User: What surface does this minibinder cover on its target, a protein phosphatase from unclassified Halobacteriales?

Target: MGESDNRGRIAYRFSSAAPEEQYVYGACSPGWHSAADQETCLDEWIRFMNSEGIERVCCLQAGCHLDSERANVSAYREAFGRNRVLHTPVPDQHLIDIDTLDDEILPFLAESAAAGEPVVVHSLAGVTRPGQVLAAWLVHGRGYESTEAVDTVIEMGRDPTAAVDAGNATRSELFELLGALGERGHDE

Starting binder: MSLEELIERANKQDIEGFKELAEMLYDGKVSKEEVKKRLNPDAFQDFLEVYQYVVFEKKKEKRR

A model of the two together, with the target as the first chain:
Amino acid sequence: MGESDNRGRIAYRFSSAAPEEQYVYGACSPGWHSAADQETCLDEWIRFMNSEGIERVCCLQAGCHLDSERANVSAYREAFGRNRVLHTPVPDQHLIDIDTLDDEILPFLAESAAAGEPVVVHSLAGVTRPGQVLAAWLVHGRGYESTEAVDTVIEMGRDPTAAVDAGNATRSELFELLGALGERGHDE
Amino acid sequence: MSLEELIERANKQDIEGFKELAEMLYDGKVSKEEVKKRLNPDAFQDFLEVYQYVVFEKKKEKRR
């Protein structure tokens, strides 16, 4: 692994949910670091994800599928396969609805891990919405305690507590959400 | 780059335009209300995520 490999991971904020996590990753969107002439941003992002072994995409952005040179769900489906792309727009700076996590996002991540097919969860900057999702994954899919999951995601460079910092949720509400997901995950 | 040019770039969802405009907002050179008024709704939603990133990075710098 050379310095150029590491530069790509830094540029895309690409890393796994935890040091031992093999399948679930977070990242920024295509075009996050690009200049205004962005004709190749989407293709470069897809090529990078392929080079890292990513086989599935979970896109958290609203409206991104309308811009051919940025996050583009149709392009993802062509590159990765129609059943390997999940588009679940979620609002930034708020807690993600538990039913969206439990019914859509976490099952998609669990399918990826069970199949041995790495998945990237991405937003625009790759910090806050992926931070919340990856913490939820560690609790639900990996059996982490809620505090441990939050601390781990922070250590990996993301922000799972943005909703609390923004004043749109309490810390208690965040940990109630995570605790509920932990109880549901043990049945899988 | 002028505010007008940054607004025009941000309305095209240019990420660097968002970052520069977000820096201006953080520095108090433009108000959030002005930005909200001048960006189309989709651009404003993406802008807010970029602004949150800028605030997060600025808080990190202050702790150092």
């Amino acid at each position: 692994m050379g310095e150029s490999d590491n530069r790509g991971r830094i540029a895309y904020r690409f890393s796994s949910a935890a040091p031992e996590e093999q399948y679930v990753y977070g990242a920024c969107s295509p075009g996050w670091h690009s200049a205004a002439d962005q004709e190749t941003c989407l293709d470069e992002w897809i090529r990078f994800m392929n080079s890292e072994g990513i086989e599935r995409v979970c896109c958290l952005q609203a409206g991104c599928h309308l811009d051919s040179e940025r996050a583009n769900v149709s392009a993802y489906r062509e590159a990765f396969g129609r059943n390997r792309v999940l588009h679940t727009p979620v609002p930034d700076q708020h807690l993600i609805d538990i039913d969206t996590l439990d019914d859509e996002i976490l099952p998609f991540l669990a399918e990826s891990a069970a199949a041995g097919e790495p998945v990237v969860v991405h937003s625009l900057a790759g910090v806050t919405r992926p931070g919340q999702v990856l913490a939820a994954w560690l609790v639900h899919g990996r059996g982490y305690e809620s505090t441990e999951a939050v601390d781990t995601v922070i250590e990996m460079g993301r922000d799972p507590t943005a909703a609390v910092d923004a004043g749109n949720a309490t810390r208690s509400e965040l940990f109630e959400l995570l605790g509920a997901l932990g109880e549901r995950g043990h049945d899988e | 780059m002028s505010l007008e040019e940054l607004i025009e770039r941000a309305n095209k969802q240019d990420i660097e335009g968002f970052k520069e405009l977000a820096e201006m907002l953080y520095d108090g050179k433009v108000s959030k209300e002005e930005v909200k008024k001048r960006l189309n709704p989709d651009a404003f939603q993406d802008f807010l995520e970029v602004y949150q990133y800028v605030v997060f990075e600025k808080k990190k710098e202050k702790r150092r």

Reply: The modelled site is a patch of loops beside a short stretch of helix. Every structure here, and every gain, loss or neutral effect, is a computational estimate rather than a measurement.

User: Can I15W+Y53L be regarded as beneficial for engaging the target?

Reply: No, it is predicted to be detrimental. It adds bulk to binder helix 2 and removes an aromatic ring from helix 4. Neither this design nor the start docks convincingly, so contacts cannot explain why.

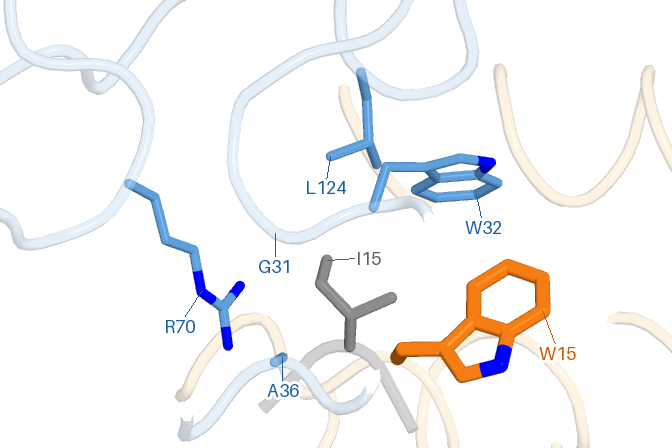
I15W near target Trp32 and Leu124, with the old side chain gray, the new one orange and target residues blue. In every panel, a dashed line is a polar contact in that particular model; only those that persist from model to model count as bonds in the text.

User: Does L48V+E49I+F56L make the binder stick better?

Reply: No, predicted binding is worse. Helix 4 loses a charge and two hydrophobic side chains shrink, with no reliable placement emerging.

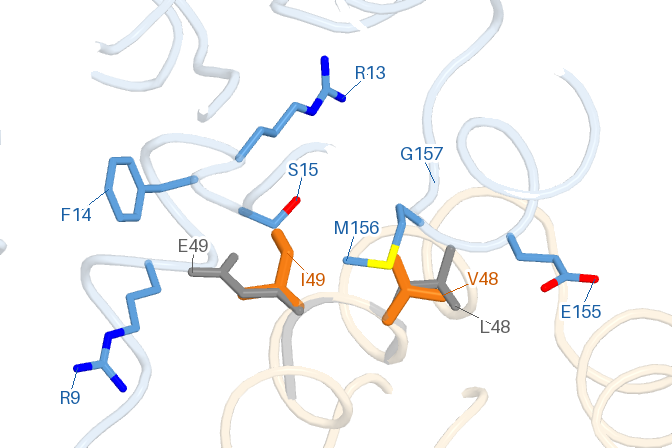
E49I and L48V near target Arg13 and Met156, with the old binder overlaid on the new pose.

User: Is E49T+Q52N favourable or unfavourable?

Reply: Unfavourable, as modelled. Both helix 4 side chains shorten and stay polar, but the docking remains too uncertain to interpret.

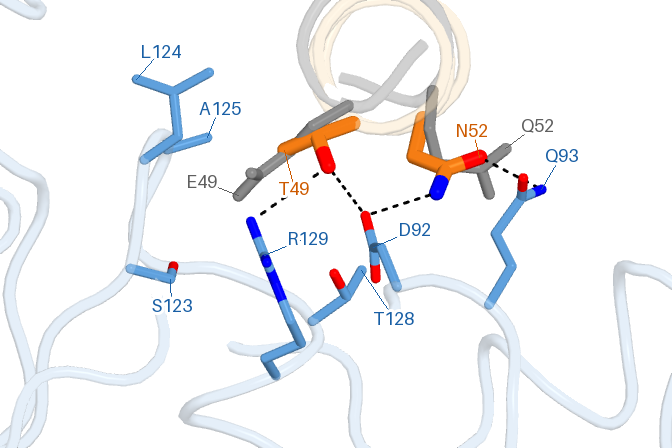
E49T and Q52N near target Gln93 and Arg129.

User: Does binding get worse or better with D46R+E49K?

Reply: Worse, the prediction says. Two acids on helix 4 turn positive, and the binder still has no dependable pose.

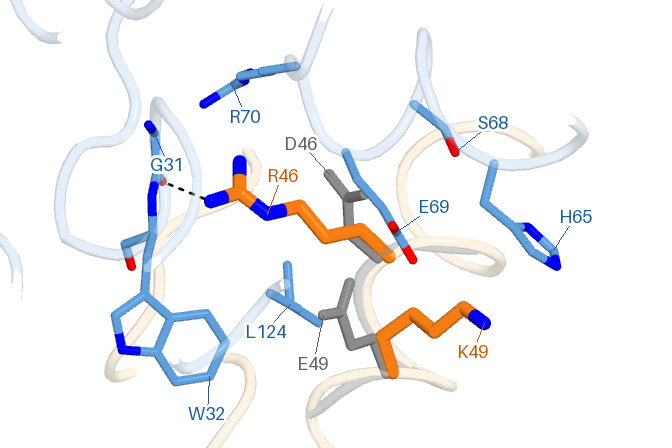
D46R and E49K near target Glu69 and Arg70, with the old binder overlaid on the new pose.

User: Should I prioritize I15L+Q52E+Y53F?

Reply: No, expected binding falls. Reshaping a helix 2 side chain while helix 4 gains an acid and loses a hydroxyl leaves the docking unresolved.

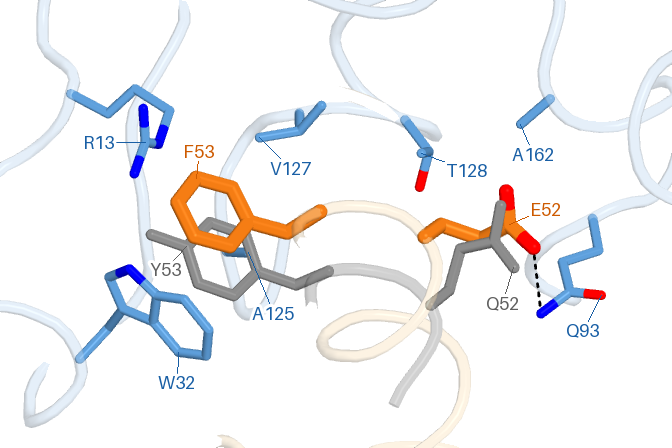
Y53F and Q52E near target Trp32 and Gln93.

User: Is I15T+E16K beneficial?

Reply: No, it is predicted to be inconsequential. Helix 2 becomes more polar and more positive without settling the pose. The start remains the current lead.

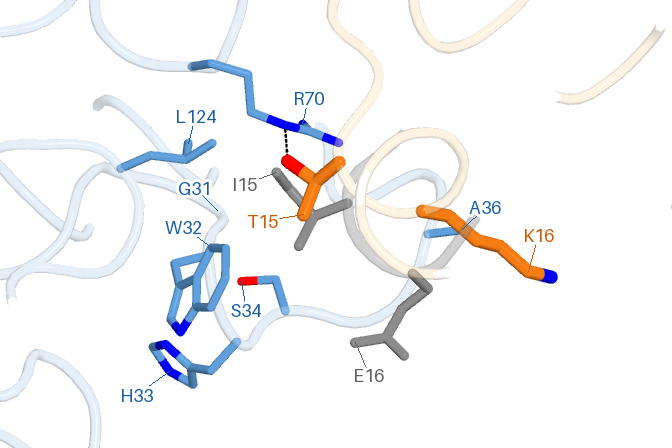
I15T and E16K near target Trp32 and His33.

User: Does E49D make the binder stick better?

Reply: Yes, predicted binding improves greatly, making this the current lead. Where the glutamate version has no reliable pose, binder Asp49 on helix 4 forms a salt bridge with target Arg129, rests against Leu124 and hydrogen-bonds to the backbone of Leu124 and Ala125. The shorter side chain probably positions its carboxylate well enough to offset repulsion from target Asp92 nearby.

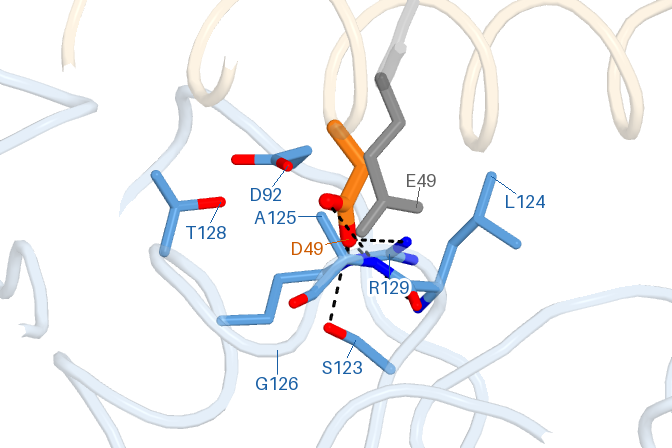
E49D near target Asp92, Leu124, Ala125 and Arg129.

User: Is Q13F+M24F+Q52S favourable or unfavourable?

Reply: Strongly favourable in the prediction, and it becomes the current lead. On helix 4, Ser52 keeps the glutamine's hydrogen bond to target Gln93 but lies against Thr128 instead of Gln93. Binder loop residue Phe13 retains a backbone hydrogen bond to target Arg70, while position 24 on helix 2 has no lasting target contact either way. The smaller serine may fit better, but no substitution can be credited alone.

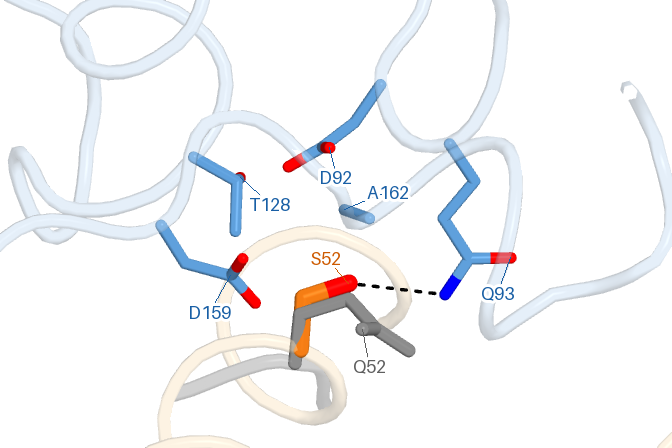
Q52S near target Gln93 and Thr128.

User: Does binding get worse or better with D49Q?

Reply: Far worse, as computed. Binder Gln49 replaces the salt bridge to target Arg129 with a hydrogen bond and loses the bond to Ala125's backbone. Binder Ile15 and Leu48 also lose packing. Together with the glutamate result, this suggests that both charge and short reach matter.

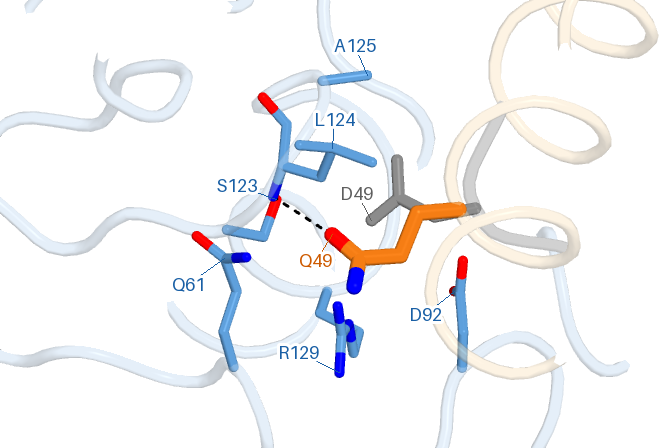
D49Q near target Ala125 and Arg129.

User: Should I prioritize D14E+D46S+D49N?

Reply: No, predicted binding falls sharply, and the docking becomes uncertain again. Asparagine has the size of binder Asp49 without the charge that pairs with target Arg129. That is a plausible cause, though the substitutions at loop position 14 and helix 4 position 46 may contribute.

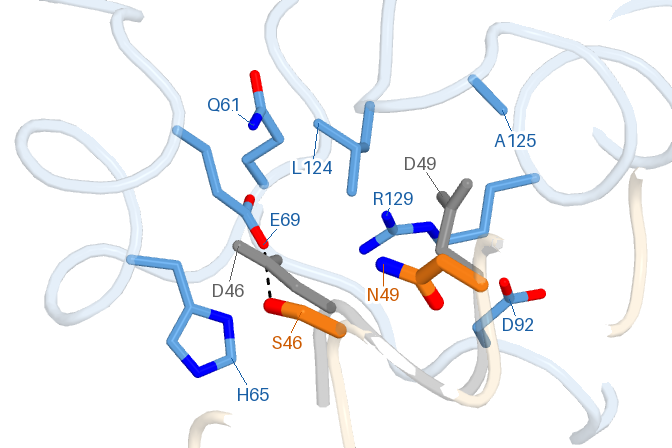
D49N and D46S near target His65, Leu124 and Arg129.

User: Can D14N be regarded as beneficial?

Reply: No, it is inconsequential in the model, so the current lead stands. Binder Asp14 only grazes target Arg70 and Asn14 makes no persistent contact, suggesting that this loop charge matters little.

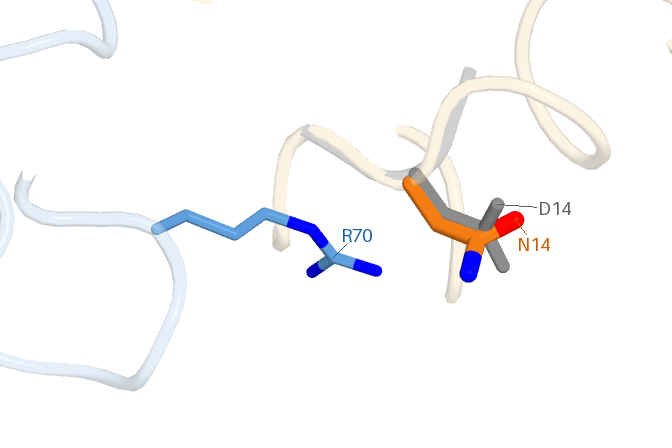
D14N near target Arg70, with the old binder overlaid on the new pose.

User: Does D46T make the binder stick better?

Reply: No, it worsens predicted binding. Binder Asp46 hydrogen-bonds to target His65 and touches Leu124, whereas threonine turns to target Glu69. Binder Glu57 gains a salt bridge to target Arg13, but other contacts with Gln93 and Leu124 disappear, apparently a poor exchange.

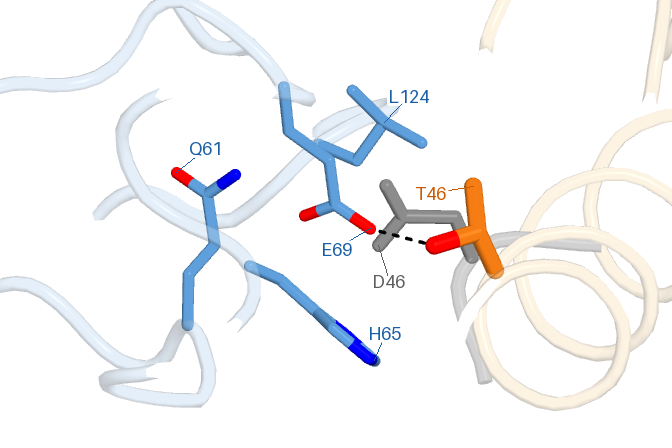
D46T near target His65, Glu69 and Leu124.

User: Is V35A+F56M favourable or unfavourable?

Reply: Favourable, by prediction, and this is now the current lead. On helix 4, Phe56 touches target Val127, Gly157, Arg158 and Asp159, while Met56 keeps only Val127. Position 35 on helix 3 has no steady contact before or after. Binder Asp49 regains a hydrogen bond to the target's Leu124 backbone, so helix 4 may seat better, though either substitution could be responsible.

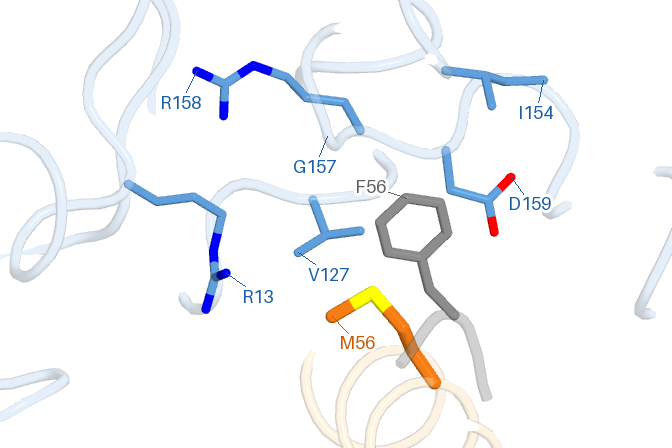
F56M near target Val127, Gly157, Arg158 and Asp159.

User: Does binding get worse or better with K12E+K32R?

Reply: Much worse, as modelled. On helix 1, Lys12's backbone hydrogen bond to target Ser68 gives way to a glancing contact with Arg70. On helix 3, Arg32 preserves the bond to target Gln93. Binder Asp46 and Asp49 both lose packing. The charge reversal may be responsible, but it is not tested alone.

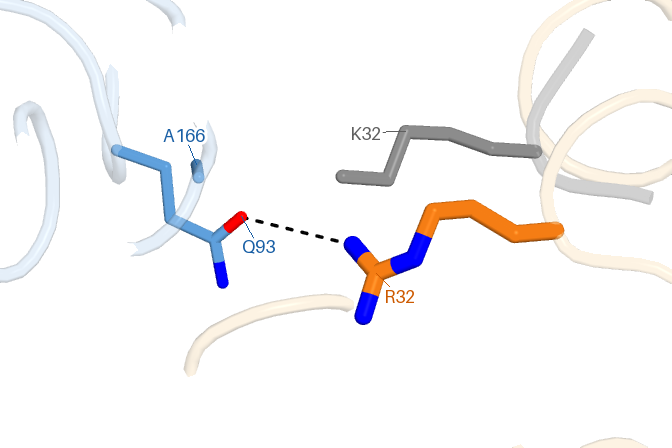
K32R near target Gln93 and Ala166.

User: Should I prioritize K32V+D46N?

Reply: No, expected binding drops steeply. Valine cannot make binder Lys32's hydrogen bond to target Gln93. In the current lead, Asp46 forms a salt bridge with target Arg129 and hydrogen-bonds to the backbone of Ala62 and Gly63, whereas Asn46 merely touches Leu124. Either loss could matter.

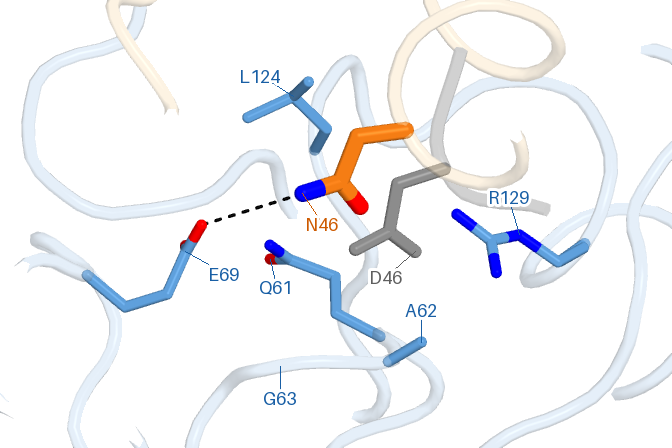
D46N near target Ala62, Gly63 and Arg129.

User: Is V50I+Y53H beneficial?

Reply: No, it is predicted to be highly detrimental. Both helix 4 positions keep their packing, 50 against target Trp32 and Leu124, and 53 against Trp32 and Ala125. Binder His53 even adds a hydrogen bond to target Arg13, so the contacts do not explain the drop.

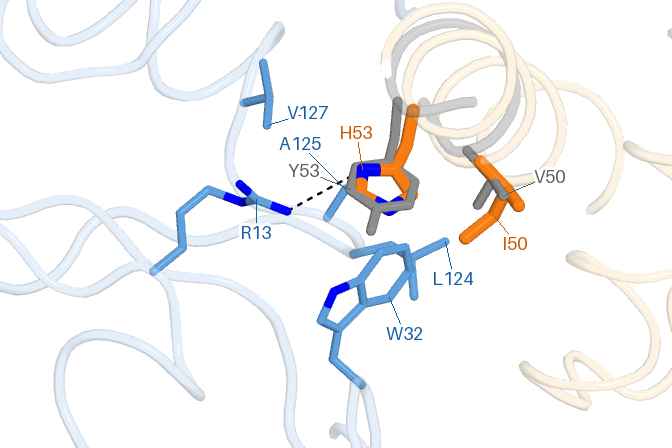
Y53H and V50I near target Arg13, Trp32 and Leu124.

User: Does D46W+L48R make the binder stick better?

Reply: No, predicted binding is far worse. Binder Trp46 lies against target Arg70 and Leu124, without the aspartate's salt bridge and hydrogen bonds. Binder Arg48 loses leucine's packing against target Asp92 and Gln93. The binder shifts, perhaps to accommodate the bulk, and its Ile15 and Phe18 leave target Leu124.

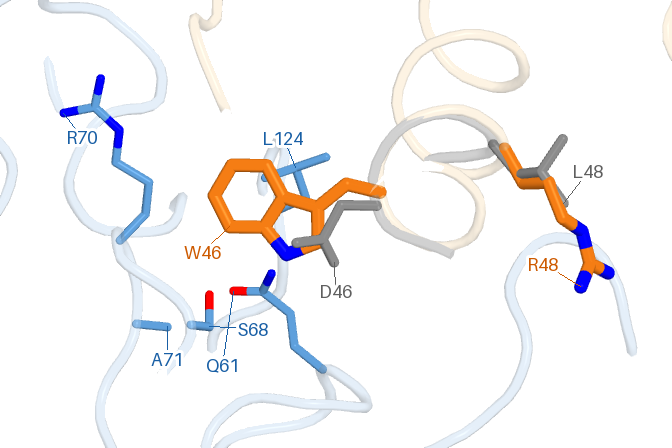
D46W and L48R near target Arg70 and Leu124, with the old binder overlaid on the new pose.

User: Which design is best overall?

Reply: The one carrying Q13F+M24F+V35A+E49D+Q52S+F56M. It has a confidently modelled interface and is predicted to bind far better than the start.

Final binder: MSLEELIERANKFDIEGFKELAEFLYDGKVSKEEAKKRLNPDAFQDFLDVYSYVVMEKKKEKRR

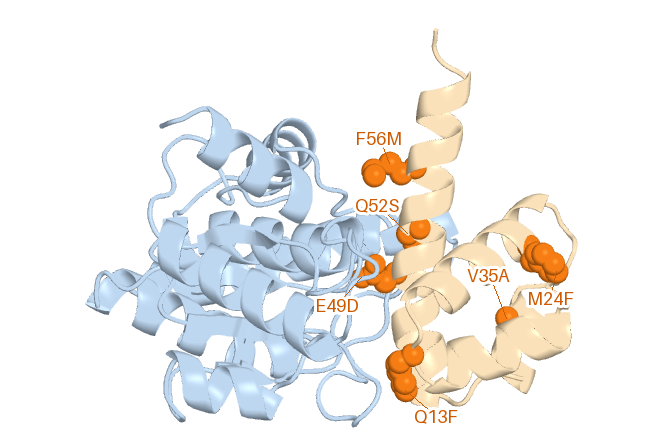
The final complex, with the target pale blue, the binder pale orange and side chains that differ from the start as orange spheres.

User: What does this target want from a binder?

Reply: The predictions favor short acidic side chains on helix 4, facing target Arg129 and the neighbouring loop backbones. Aspartate at binder position 49 has the clearest support, followed by aspartate at 46.

Around these, the favored design covers target Trp32 and Leu124 with hydrophobic and aromatic side chains from Ile15, Phe18, Val50 and Tyr53. Binder Lys32 and Ser52 hydrogen-bond to target Gln93, with binder Leu48 packed alongside, and Met56 meets target Val127. These preferences are less certain, because none is tested alone.

The predictions argue against lengthening or neutralizing binder Asp49 and against replacing Asp46. They also disfavor K12E+K32R and V50I+Y53H, the latter showing that preserved contacts need not preserve predicted binding.